The target is a Nudix hydrolase domain-containing protein from Paraburkholderia, possibly just one domain of it.

Target sequence: MAMKHRATVICHEAGHVLLVARTLSRWALPGGRVKPGETLRDAALRELREETSLQAMNVTYLFQFGGIRTRHYVFVATLPGDAIPKPANEIERCGWFPVSRIASLPASVSTRGIVQLMGHAMGALKRPHEGMRAARRRLRKQNAGTLGAYEHAPTRKRGHAAKRGKRTLR

Starting minibinder: QKSLEELEKELDRLAEELINSLNENYKKGLISKKSYDQYSEVVKNYKEIKKSGKADKEQYELFIKLLNGIKKLIKKEVKKKKQ

All structures and binding outcomes here are computed predictions, not laboratory measurements.

## Round 1: E41H+N45W

Both replacements fell in the binder's second helix, where E41 grazed target Q64 and N45 rested against target F63. The pair brought a large predicted loss, leaving the starting design as the running best. H41 found no lasting partner, while W45 reached target F63 and L117. Tryptophan may have been too bulky, but the two effects could not be separated.

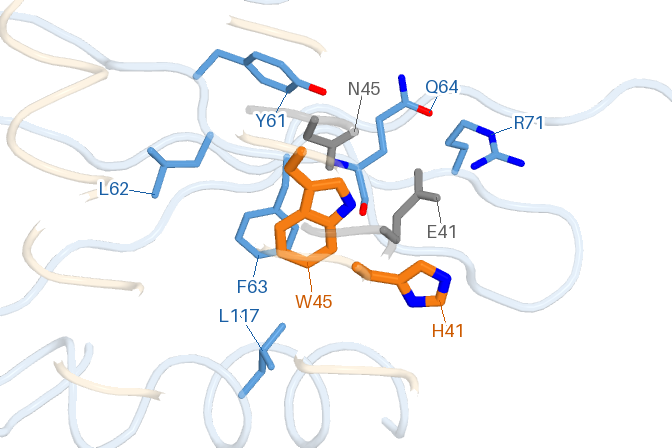
E41H+N45W near target F63, Q64 and L117, with old side chains in gray, new ones in orange and target residues in blue. The close-ups each come from a single predicted structure, whose polar contacts are dashed; the discussion ignores those that don't recur across predictions.

## Round 2: L66F

L66, in the binder's third helix, lay against target F63 and M118. With phenylalanine there, the design underperformed badly in silico. The ring touched target L62, F63, A121 and M122 but left M118. It reached more residues, yet probably fitted this hydrophobic site less well than leucine.

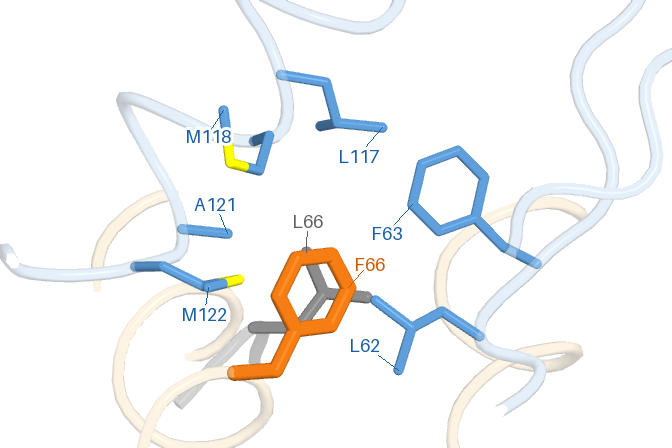
L66F among target L62, F63, M118, A121 and M122.

## Round 3: L66V

This replacement shortened the same leucine between target F63 and M118. The result was a predicted loss. V66 met target M118 and M122 but no longer F63. Binder E41 and N45 gained hydrogen bonds to the target backbone, while binder Q59 lost its own. Valine was probably too short to span the site.

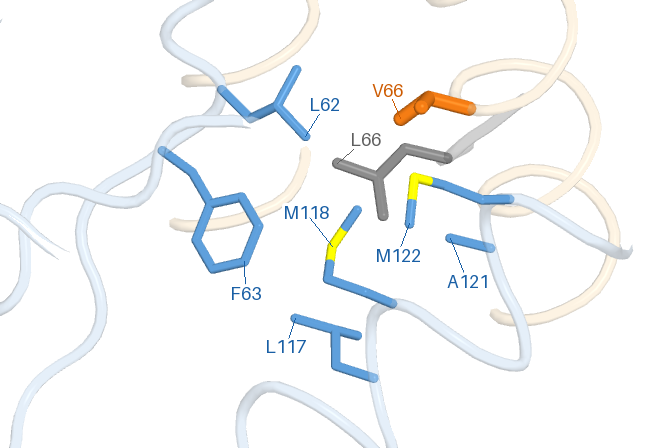
L66V with target F63, M118 and M122.

## Round 4: L62I

Binder L62, in the third helix, sat on the target's strand residues T60, L62 and V76. Its isomer isoleucine underperformed by a wide margin in silico. I62 only brushed target V76. Contacts shifted elsewhere too: binder N45 and L66 both left target F63, and binder Q59 lost its backbone hydrogen bond. Branching closer to the backbone apparently spoiled the fit despite equal size.

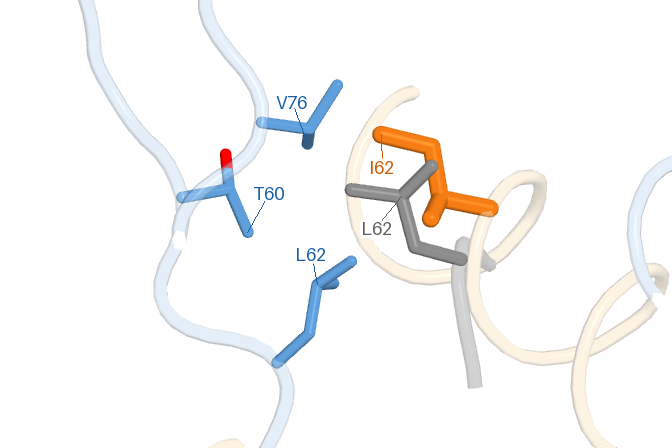
L62I beside target T60, L62 and V76.

## Round 5: K65L

K65, in the binder's third helix, leaned on target L125. Leucine outperformed it in silico, and K65L entered the running best. L65 covered target A121 and A124 as well as L125, and binder E41 formed a salt bridge with target R71. This nonpolar end of a target helix likely suited a hydrophobic side chain better than a charged one.

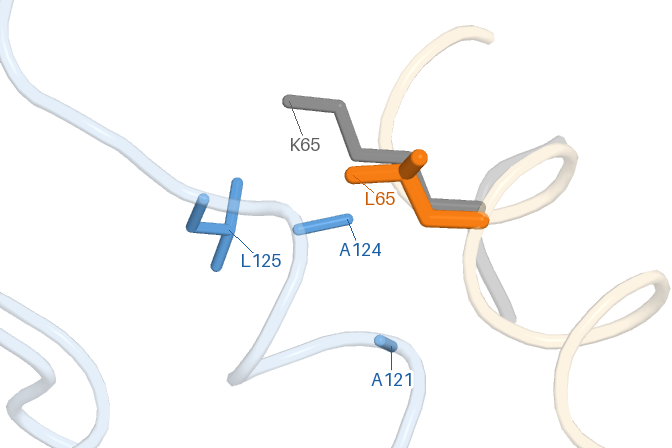
K65L next to target A121, A124 and L125.

## Round 6: V42A

In the binder's second helix, V42 touched target F63. Trimming it to alanine produced a large predicted loss. A42 held no consistent contact, binder Q38 left target L117, and the salt bridge to target R71 disappeared. Valine's methyl groups probably filled space that helped seat this helix.

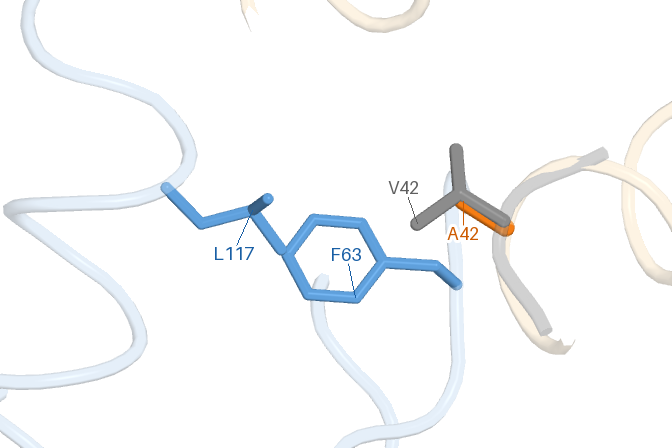
V42A with target F63 and L117.

## Round 7: Q38H

Binder Q38, a turn earlier in that helix, contacted target F65 and L117. The histidine variant fell far behind the running best in silico. H38 retained only F65, and binder L73 also lost touch with target L117. Poorer coverage of that leucine may have been the cost in this design.

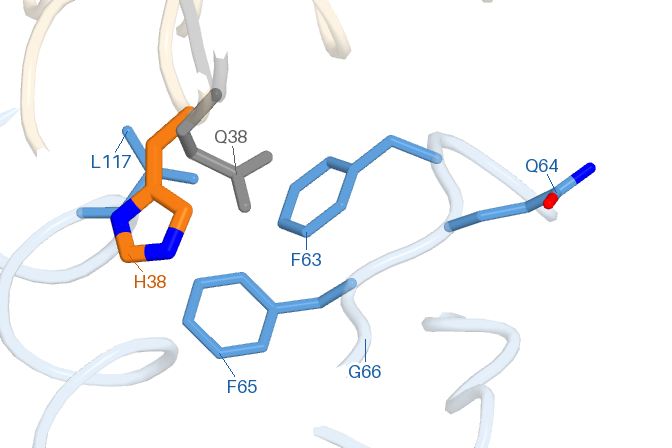
Q38H near target F65 and L117.

## Round 8: E58Q

E58, in the binder's third helix, made a hydrogen bond to target T78. Swapping the acid for its amide gave a large predicted loss. Q58 kept that bond, though the salt bridge between binder E41 and target R71 vanished. The negative charge may have mattered, but the local contacts did not explain the result.

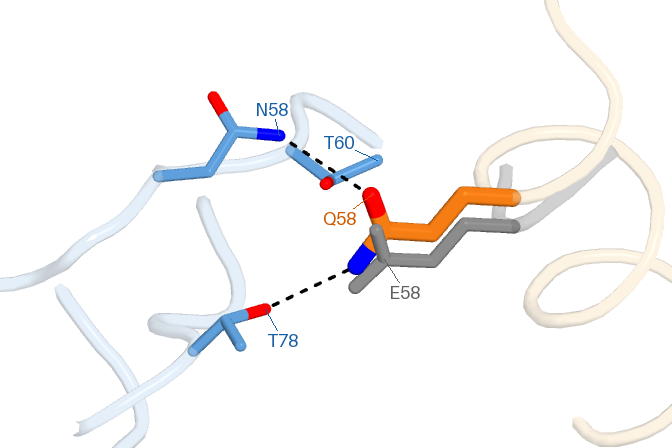
E58Q beside target N58, T60 and T78.

## Round 9: K72S

Further along the third helix, binder K72 lay against target H120. Serine underperformed in silico. It made only a glancing contact with H120, suggesting that lysine's long carbon chain had supplied useful contact with the ring.

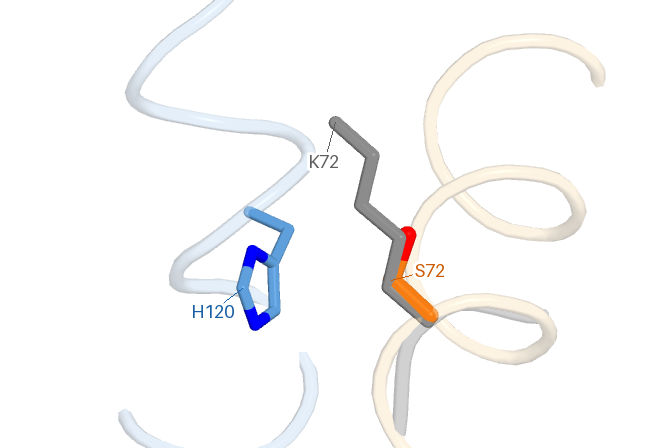
K72S with target H120.

## Round 10: L62A

This replacement removed most of the binder leucine that rested on target T60, L62 and V76. A large predicted loss followed. A62 scarcely reached target L62, and binder Q38 and L73 both came away from target L117. As with isoleucine, the changes spread, suggesting that this leucine helped position the whole binder.

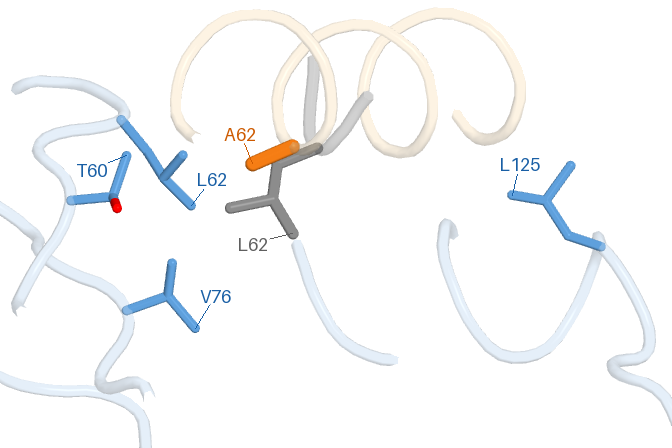
L62A facing target T60, L62 and V76.

## Round 11: N45Y+L62E

Binder N45 touched target F63, while binder L62 covered target T60, L62 and V76. With both replaced, the design underperformed severely in silico. No reliable bound arrangement emerged, so new contacts could not be read. A charge on a largely nonpolar patch was a plausible cause, as was tyrosine's bulk, but neither was tested alone.

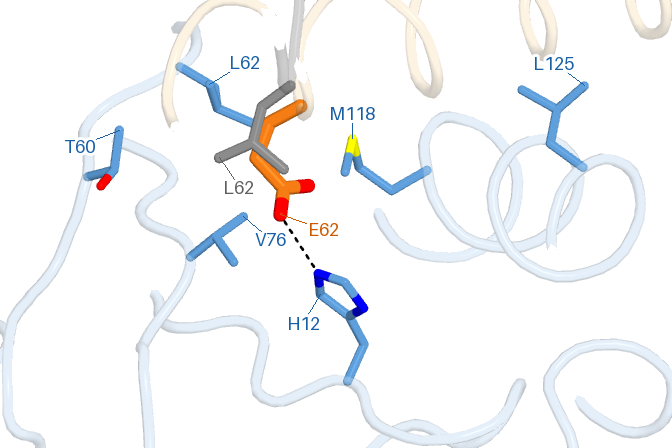
The L62E replacement, with target T60, L62, V76 and M118.

## Round 12: K76E

Binder K76, late in the third helix, had no persistent contact with the target. Reversing its charge yielded a predicted gain, and K76E joined K65L in the running best. E76 formed a hydrogen bond with target H120. A carboxylate can accept such a bond from histidine, which likely turned an idle position into a useful one.

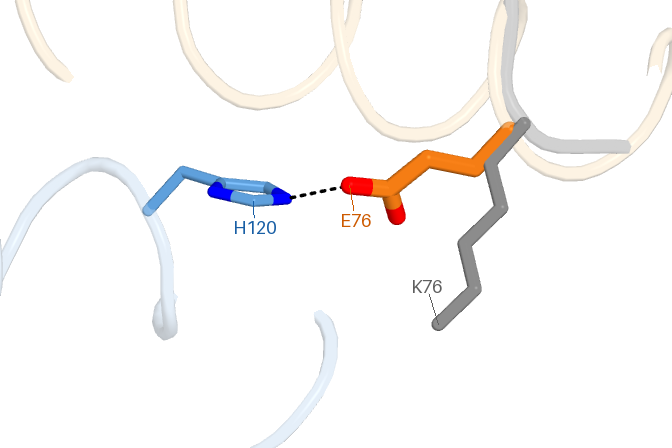
K76E with target H120.

## Round 13: Q59M

Binder Q59, in the third helix, touched target T60 and hydrogen-bonded to the backbone of target Y61. Methionine caused a large predicted loss. M59 still met T60 but lacked the backbone bond, and binder E58 lost its bond to target T78. New contacts from binder E41 and N45 did not compensate. The exposed strand backbone probably needed a polar partner.

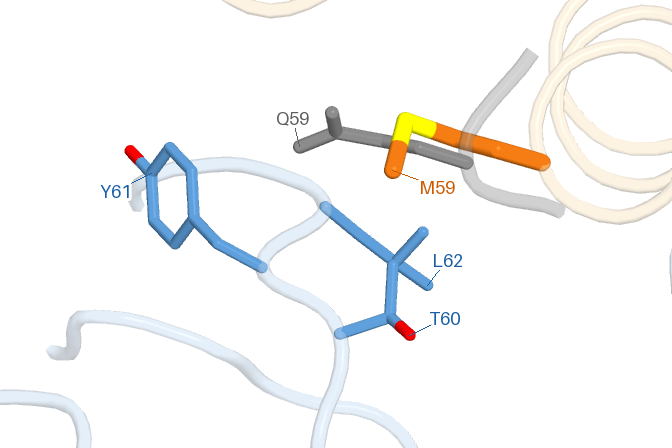
Q59M alongside target T60, Y61 and L62.

## Round 14: L66F

L66F was now applied to the design carrying K65L+K76E, where binder L66 still contacted target F63 and M118. It underperformed heavily in silico. This time F66 kept both partners and added target L62, so lost contacts could not account for the outcome. The rigid ring may simply have crowded the site.

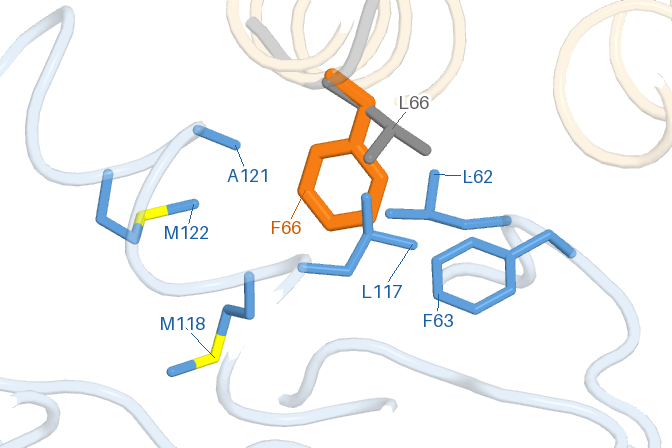
L66F with target L62, F63 and M118.

## Round 15: N45L

In the running best, binder N45 touched target F63 and hydrogen-bonded to the backbone of target Q64. Leucine led to a predicted loss. L45 contacted target Y61 and F63 but could not make the hydrogen bond, and binder V42 lost contact with F63. The larger nonpolar side chain may have displaced its neighbor.

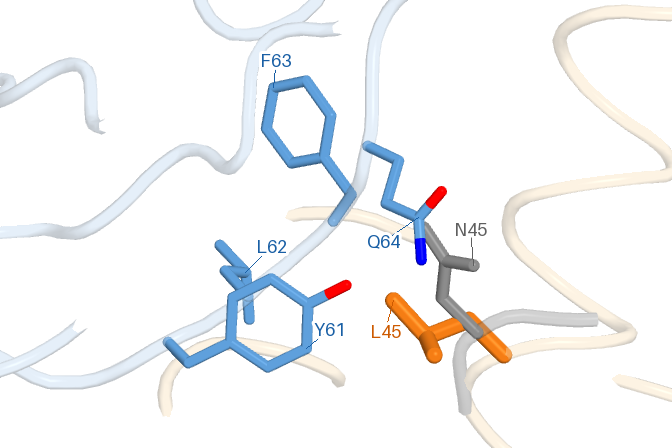
N45L near target Y61, F63 and Q64.

## Round 16: Q38Y+N45L

Binder Q38 rested on target F65, and binder N45 engaged target F63 and the Q64 backbone. Replacing both gave a large predicted loss, and the complex could not be modelled with confidence. Since N45L alone had cost less, tyrosine probably added to the damage, perhaps through its size.

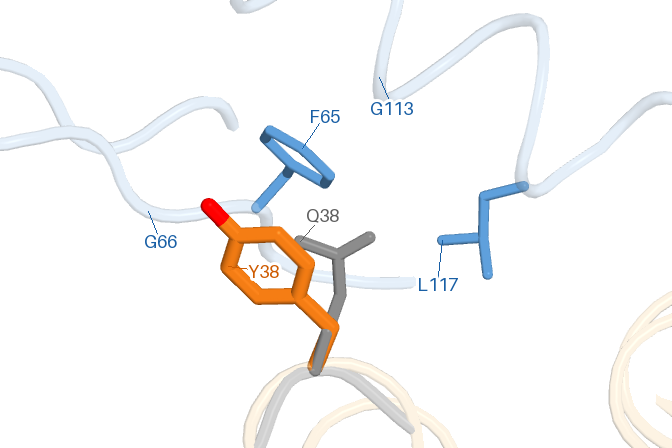
Q38Y near target F65, G66 and L117, with the variant laid onto the earlier design's pose.

## Round 17: Q38H+N45S

The same two binder residues changed, Q38 beside target F65 and N45 beside target F63 and the Q64 backbone. This pair outperformed the running best in silico and was carried forward. H38 stayed on F65, S45 stayed on F63 without the backbone bond, and binder V42 gained contact with target L117.

A smaller residue at 45 may have let the helix settle closer. However, N45S was never tried alone, and Q38H had lost in round 7, before K76E was present, so the gain could be assigned only to the pair in this background.

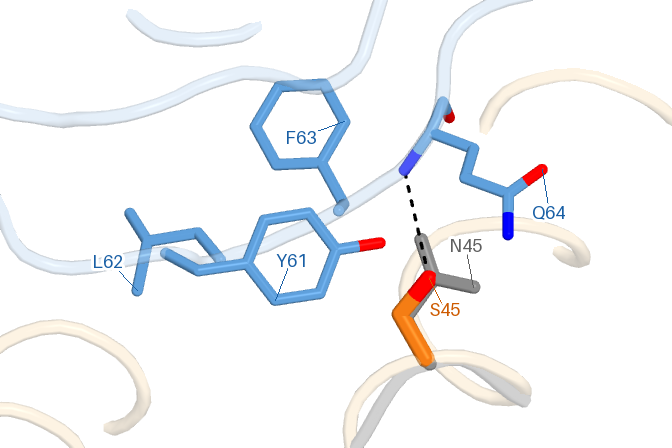
The N45S replacement, with target Y61, L62, F63 and Q64.

## Round 18: E58D

Binder E58 still hydrogen-bonded to target T78. Shortening it to aspartate left predicted binding essentially unchanged, and the running best kept glutamate. D58 had no stable target contact. Taken with E58Q, this suggested that the negative charge mattered more than the bond to T78.

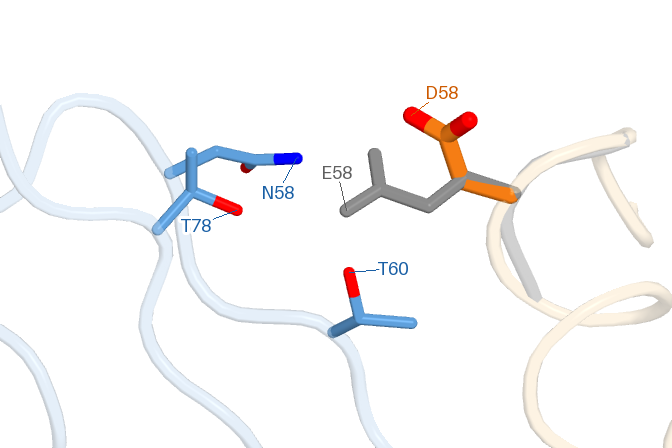
E58D beside target N58, T60 and T78.

## The final design

The best design overall carried Q38H+N45S+K65L+K76E. It showed a large predicted gain over the start, with a confidently modelled interface.

Final sequence: QKSLEELEKELDRLAEELINSLNENYKKGLISKKSYDHYSEVVKSYKEIKKSGKADKEQYELFILLLNGIKKLIKEEVKKKKQ

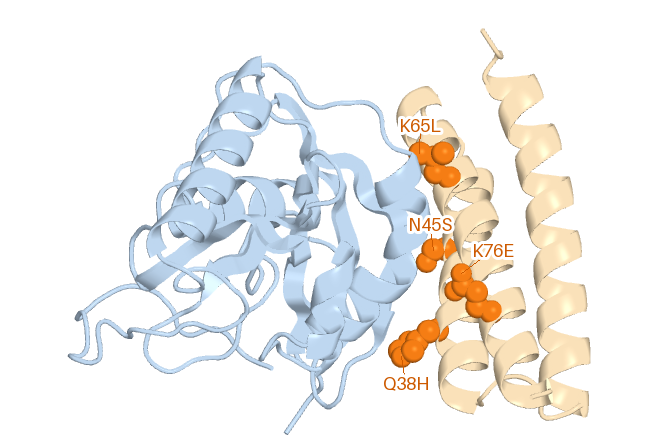
The final complex, with the target in pale blue, the binder in pale orange and side chains that differ from the start as orange spheres.

## What this target wants

The predictions favor a closely fitted hydrophobic core over target L62, F63, L117 and M118. Binder positions 62 and 66 need leucine, as every alternative tried fared worse, and position 42 prefers valine to alanine. Leucine at binder 65 suits the nonpolar patch around target A121 and L125. Binder Y39, I49, F63, I70 and L73 also line the modelled interface but were never varied.

Around that core, the predictions favor glutamine at binder 59 for the backbone of target Y61 and an acid at binder 58. Target H120 is best served by a long side chain at binder 72 and glutamate at 76. Binder 45 appears to suit a small polar residue, with serine favored in combination with histidine at 38.

The computed results argue against bulky residues at binder 45, an aromatic ring at 66, shortening 42, 62, 66 or 72, and removing the polar group at 59 or the charge at 58. Touching more target residues did not by itself improve predicted binding.